The target is the putative U6 snRNA-associated Sm-like protein from Theileria annulata.

Target sequence: MENSSPSAYISSITRKPVLVKLNNGSDFTGTLASLDERMNLAMENTCEYLDGVLVKSYGDAFIRGNNGIFKLYINF

Starting nanobody (VHH), numbered sequentially along the chain: QVQLQESGGGLVQAGGSLRLSCAASGSTSSIFRMGWYRQAPGKLRELVAAIESDGSTEYADSVKGRFTISRDNAKNTVYLQMNSLKAEDTAVYYCNARAIVGNKIVNYWGQGTQVTVSS

The two are predicted to dock like this:
Amino acid sequence: MENSSPSAYISSITRKPVLVKLNNGSDFTGTLASLDERMNLAMENTCEYLDGVLVKSYGDAFIRGNNGIFKLYINF
Amino acid sequence: QVQLQESGGGLVQAGGSLRLSCAASGSTSSIFRMGWYRQAPGKLRELVAAIESDGSTEYADSVKGRFTISRDNAKNTVYLQMNSLKAEDTAVYYCNARAIVGNKIVNYWGQGTQVTVSS
Repeated sequence: MENSSPSAYISSITRKPVLVKLNNGSDFTGTLASLDERMNLAMENTCEYLDGVLVKSYGDAFIRGNNGIFKLYINF
Repeated sequence: QVQLQESGGGLVQAGGSLRLSCAASGSTSSIFRMGWYRQAPGKLRELVAAIESDGSTEYADSVKGRFTISRDNAKNTVYLQMNSLKAEDTAVYYCNARAIVGNKIVNYWGQGTQVTVSS
């Protein structure tokens, strides 16, 4: 692979379904719109779940990157 | 669709041990978390233990140090090793699997297995 930069990887996962798990027990599902090098994340069609139960639907959502705040899952 | 098959419940004396098993079948590739909940008569269902696809685990405070959740290498089967059982552990234990289906979280539940701890 010639171009394996962080930008190329982020582009490859943009527009894919993702699960974002926060340390506080919230799970967010949605479509990844952007992810930057500081782990700031923008999502579309975002839904929030607590203990597996839907608690709120958002349109667009933004999650700020802080150390250890969330895990990001793709290809599930 | 996911089907969950529980086994291993029964009657045991206080201080004893049981091992529960839960096998998932069907459309299992999108499961990201499996675990155990329990419900005693007149009480709300509560989380006992869960294991996520990355191997991380969560336990209720009341069972920490006594119960261990694990997943076997064939995947889609989880175990709950229950040691040092107490009367208050008496409940129906339900297997749960959480999956992503159509960009939504879906919960699947087993039918439950009775655990009874005699004092």

Every structure and binding effect described here was computed, and none was measured.

## Trial 1: S56D

The predicted affinity of the S56D variant, set against the starting design, came out ahead. Ser56 in CDR2 had hydrogen-bonded to target Lys71. Asp56 formed a salt bridge instead, and the binder's Glu52 gained one to the same lysine. Extra negative charge probably suited this basic spot, and the variant became the current lead.

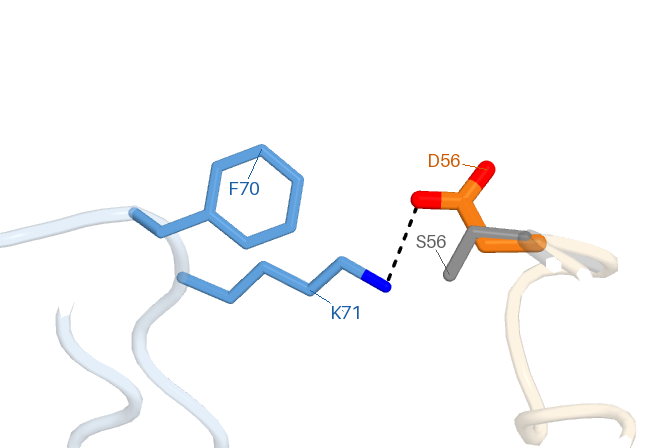
S56D beside target Phe70 and Lys71, with the old side chain in gray, the new one in orange and target residues in blue. Here and below, any dashes link polar atoms that lie close in one sampled model; the text follows the consensus of the predictions, so the two can differ.

## Trial 2: F32W/N107Q

F32W/N107Q was a predicted gain for binding. In CDR1, Phe32 had rested on target Leu19, while the larger Trp32 also reached Lys21, Tyr73 and Phe76. In CDR3, Gln107 kept the hydrogen bond to the backbone of target Gly52 and added packing there.

The indole's wider coverage of a largely hydrophobic patch is a plausible explanation, although this trial alone could not separate the substitutions. Both were carried forward.

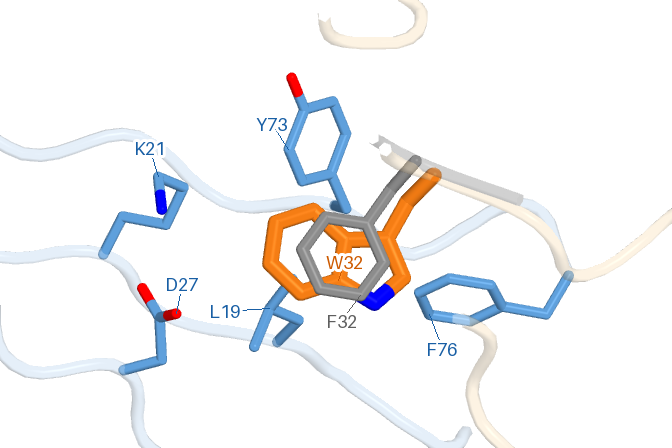
F32W with target Leu19, Lys21, Asp27, Tyr73 and Phe76.

## Trial 3: E52D/N103H

Introduced into the current lead, E52D/N103H was a setback for modelled binding. Asp52 in CDR2 kept the salt bridges to target Lys21 and Lys71 but lost glutamate's packing against Lys21. His103 in CDR3 kept the backbone hydrogen bond to target Thr29 but gave up packing on Gly30 and a hydrogen bond to Thr31.

The binder's Trp32 also lost contact with target Tyr73 and Phe76. Either substitution could have been responsible, and neither was kept.

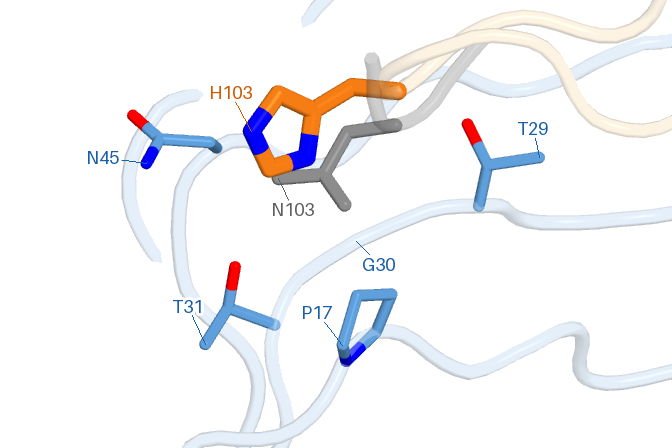
N103H with target Pro17, Thr29, Gly30, Thr31 and Asn45.

## Trial 4: E52S/I105M

Put simply, E52S/I105M was predicted to make the nanobody stick less tightly than the current lead. Ser52 only grazed target Tyr73, losing the hydrogen bond to it and both lysine salt bridges. Met105 in CDR3 preserved isoleucine's contacts with target Thr29 and Tyr49 and added Asp27. The missing carboxylate therefore looked the likelier cause, though neither substitution was tested alone. Both were dropped.

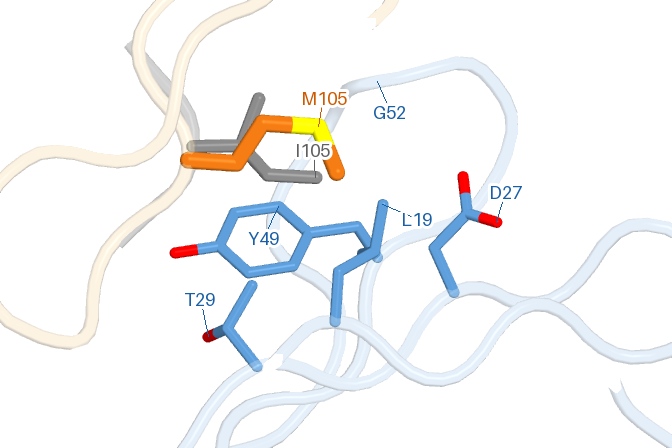
I105M with target Leu19, Asp27, Thr29, Tyr49 and Gly52.

## Trial 5: E52Y

Set against the current lead, the computed affinity of E52Y came out far behind. The variant could not be placed reliably on the target, so there were no new contacts to interpret. Glu52 had paired with target Lys21 and Lys71, and a bulky neutral ring presumably sacrificed that attraction and may have crowded the site. Glu52 stayed.

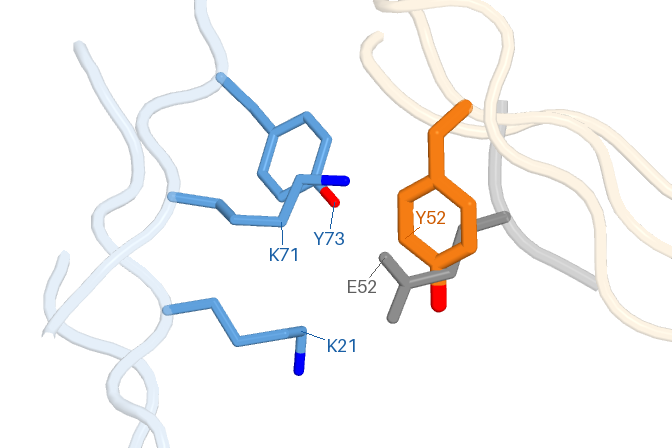
E52Y with target Lys21, Lys71 and Tyr73.

## Trial 6: E52F

E52F was a large predicted loss for binding, again without a trustworthy model of the complex. Phenylalanine can supply neither glutamate's salt bridges nor its hydrogen bond to target Tyr73. With or without a hydroxyl, an aromatic ring seemed a poor replacement for the acid, and the current lead was unchanged.

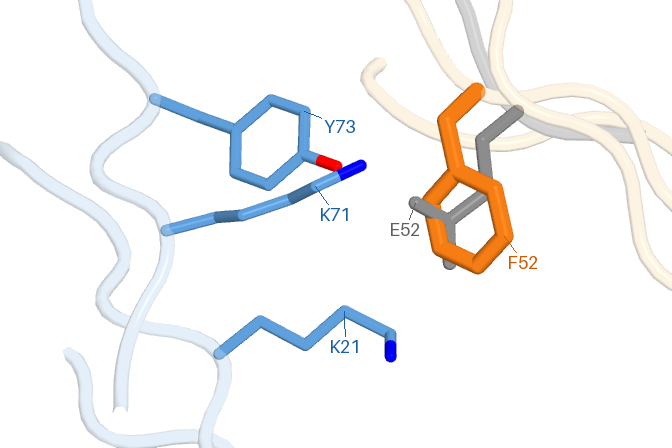
E52F with target Lys21, Lys71 and Tyr73.

## Trial 7: S53I

Introduced into the current lead, S53I was a neutral change for predicted binding. Ser53 in CDR2 had only brushed target Tyr73, whereas Ile53 packed against it. That ring was already engaged by the binder's Trp32, Glu52 and Asp54, so further contact may have had little to offer. Serine was retained.

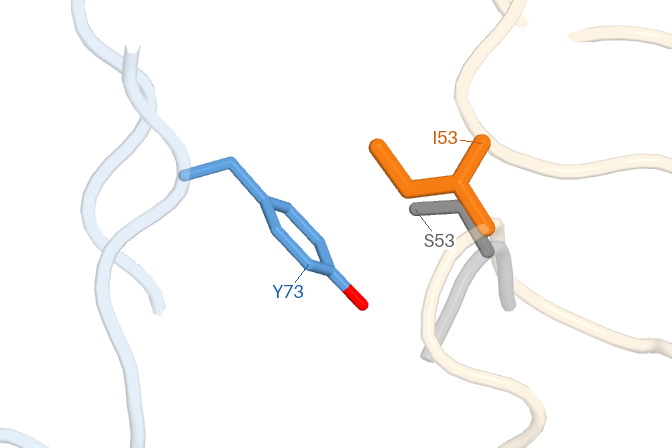
S53I beside target Tyr73.

## Trial 8: S30D/I105F

S30D/I105F made the nanobody hold on far less tightly in the predictions, and no dependable binding arrangement emerged. In the current lead, Ser30 in CDR1 lightly touched target Phe76, while Ile105 lay against target Thr29 and Tyr49 and made a backbone hydrogen bond to the latter. A charge beside a hydrophobic ring or an oversized side chain at 105 could each have hurt. The pair was discarded.

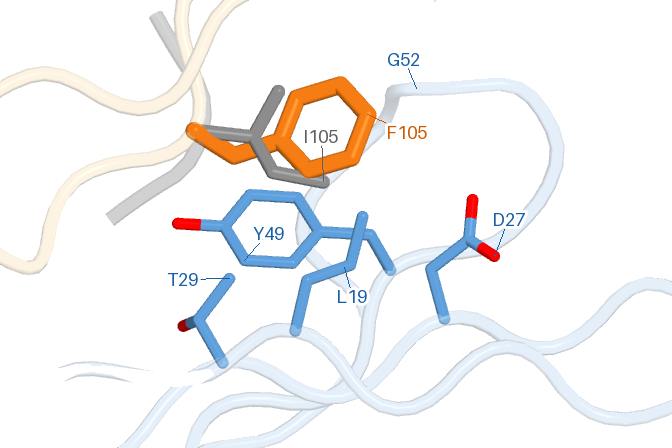
I105F with target Leu19, Asp27, Thr29, Tyr49 and Gly52.

## Trial 9: I100M

The modelled affinity of I100M came out ahead of the current lead's. Ile100 in CDR3 had been packing against target Phe76 alone. Met100 reached Leu19 and Thr29 as well, and the binder's Ile105 also picked up target Leu19. A longer, unbranched side chain probably settled more easily across these strands. This variant became the current lead.

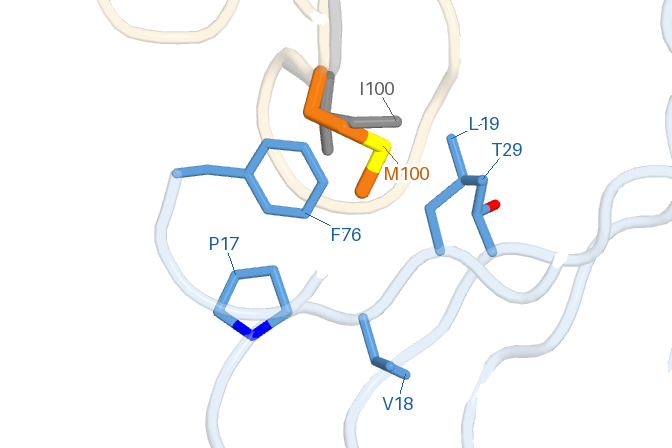
I100M with target Pro17, Val18, Leu19, Thr29 and Phe76.

## Trial 10: R98P

R98P was a heavy loss for computed binding. Arg98 in CDR3 had packed against the target loop at Asp51 and Gly52 and hydrogen-bonded to the Asp51 backbone. Pro98 made no lasting contact.

The effect spread to CDR2, where Glu52 lost its salt bridge to target Lys21 and Asp54 its hydrogen bond to target Tyr73. Proline may have both removed an anchor and altered how the nanobody sat. Arg98 stayed.

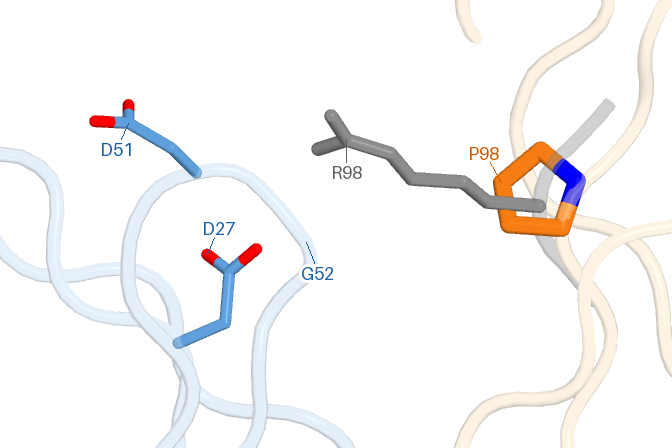
R98P with target Asp27, Asp51 and Gly52.

## Trial 11: R98Y/K104M

Introduced together, R98Y/K104M was a major setback for predicted binding, leaving the bound position uncertain. Lys104 in CDR3 had only skimmed target Thr29, Cys47 and Tyr49, whereas Arg98 had gripped the target's Asp51 loop. Losing the arginine would fit the previous trial, but a contribution from Met104 could not be excluded. Neither was kept.

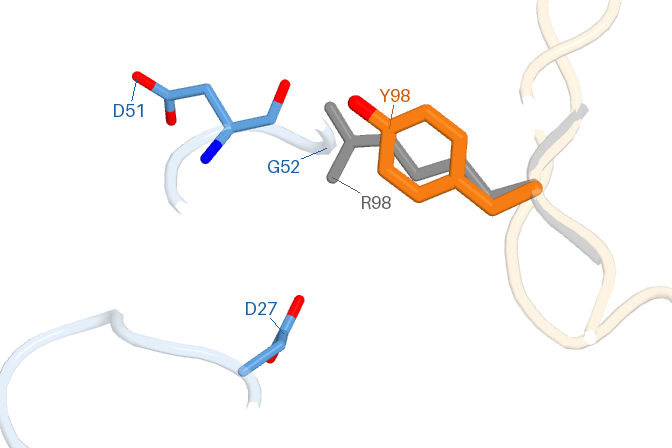
R98Y, with the variant laid onto the earlier design's pose, beside target Asp27, Asp51 and Gly52.

## Trial 12: S29A

Put simply, S29A was expected to leave the nanobody sticking just as before. Neither serine nor alanine at this CDR1 position made a persistent contact with the target, so removing the hydroxyl apparently cost nothing. The current lead kept Ser29.

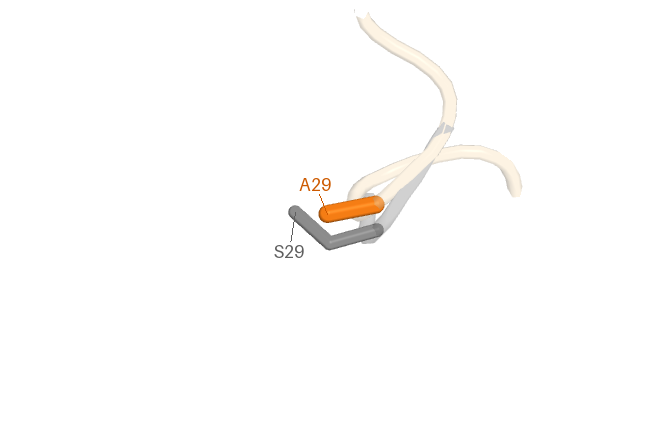
S29A, with no target residue close enough to be drawn.

## Trial 13: M100I/K104P

The predicted affinity of M100I/K104P came out far behind that of the current lead. Pro104 packed against target Tyr49, while the restored Ile100 left Thr29 and Phe76 and lay against target Pro17, Val18, Leu19, Tyr73 and Asn75. The binder's Trp32 lost target Phe76, and its Asn103 lost target Gly30.

Undoing trial 9 probably explained part of the drop. However, isoleucine had sat differently when Lys104 was present, suggesting that proline rearranged CDR3. The new contacts did not compensate, and the pair was rejected.

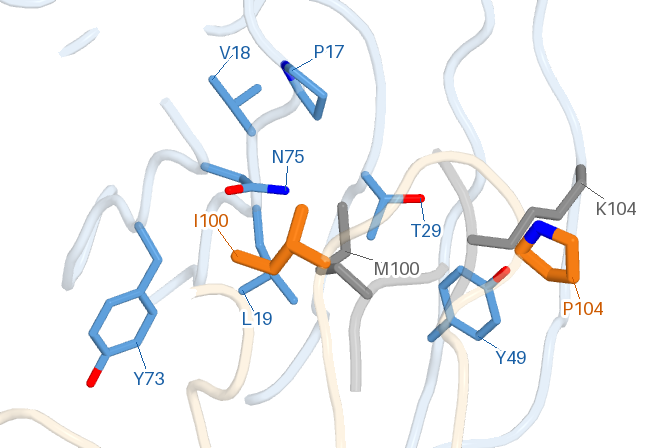
M100I/K104P with target Pro17, Val18, Leu19, Thr29, Tyr49, Tyr73 and Asn75.

## Trial 14: W32Y

W32Y was a loss for modelled binding. Tyr32 still covered target Leu19 and Phe76 but no longer reached Tyr73, and the binder's Asp54 lost both its packing and its hydrogen bond with that residue. The larger indole seemed necessary to span the whole patch, so Trp32 remained.

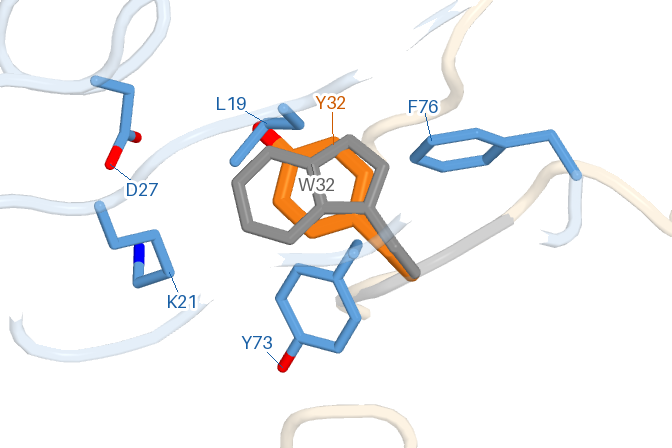
W32Y with target Leu19, Lys21, Asp27, Tyr73 and Phe76.

## Trial 15: S29D

Placed in the current lead, S29D was a neutral change for computed binding. Like serine and alanine, Asp29 found no stable partner on the target. Unlike the acid added at binder position 56, it formed no salt bridge, which probably explains the lack of benefit. It was not carried forward.

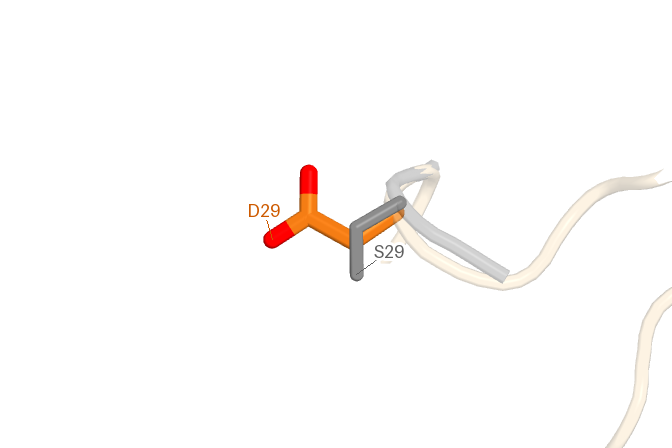
S29D, with no target residue near enough to show.

## Trial 16: Q107N

Q107N left the nanobody predicted to stick about as tightly as before. Asn107 kept the hydrogen bond to the backbone of target Gly52 and lost only glutamine's packing there. This reversal suggested that F32W had supplied most of the gain in trial 2, although it was tested in a later background. Gln107 stayed.

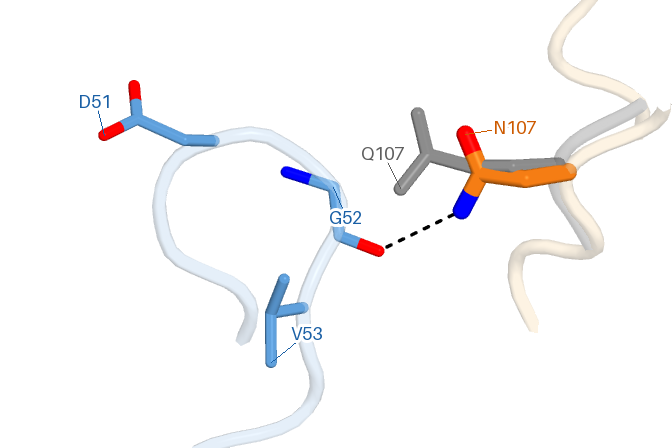
Q107N with target Asp51, Gly52 and Val53.

## The final design and what the target wants

The best design was the one from trial 9, carrying F32W/S56D/I100M/N107Q. Its predicted binding was far better than the starting nanobody's, and its interface was modelled with confidence.

Final sequence: QVQLQESGGGLVQAGGSLRLSCAASGSTSSIWRMGWYRQAPGKLRELVAAIESDGDTEYADSVKGRFTISRDNAKNTVYLQMNSLKAEDTAVYYCNARAMVGNKIVQYWGQGTQVTVSS

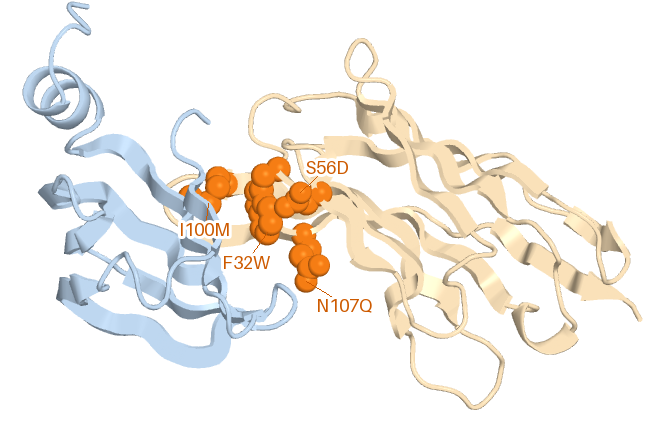
The final complex, with the target in pale blue, the binder in pale orange and side chains that differ from the start as orange spheres.

The predictions favored an acidic CDR2 facing target Lys21 and Lys71. The binder's Glu52 bridged both lysines, while Asp54 and Asp56 paired with Lys71. Every variant that replaced Glu52 fared worse, although the aspartate and serine versions each carried a second substitution.

Over the target's Leu19, Tyr73 and Phe76, they favored hydrophobic side chains with reach: tryptophan at binder position 32, supported by flexible methionine at 100. Elsewhere in CDR3, the best model used Asn103 and Ile105 for backbone hydrogen bonds to target Thr29 and Tyr49, and Arg98 to hold the target loop at Asp51 and Gly52. Either glutamine or asparagine served at 107.

The predictions argued against aromatic rings at binder position 52, replacing Arg98, and proline at 98 or, probably, 104. The S30D/I105F combination is also one to avoid. The substitutions tried at binder positions 29 and 53 were tolerated but brought no predicted gain.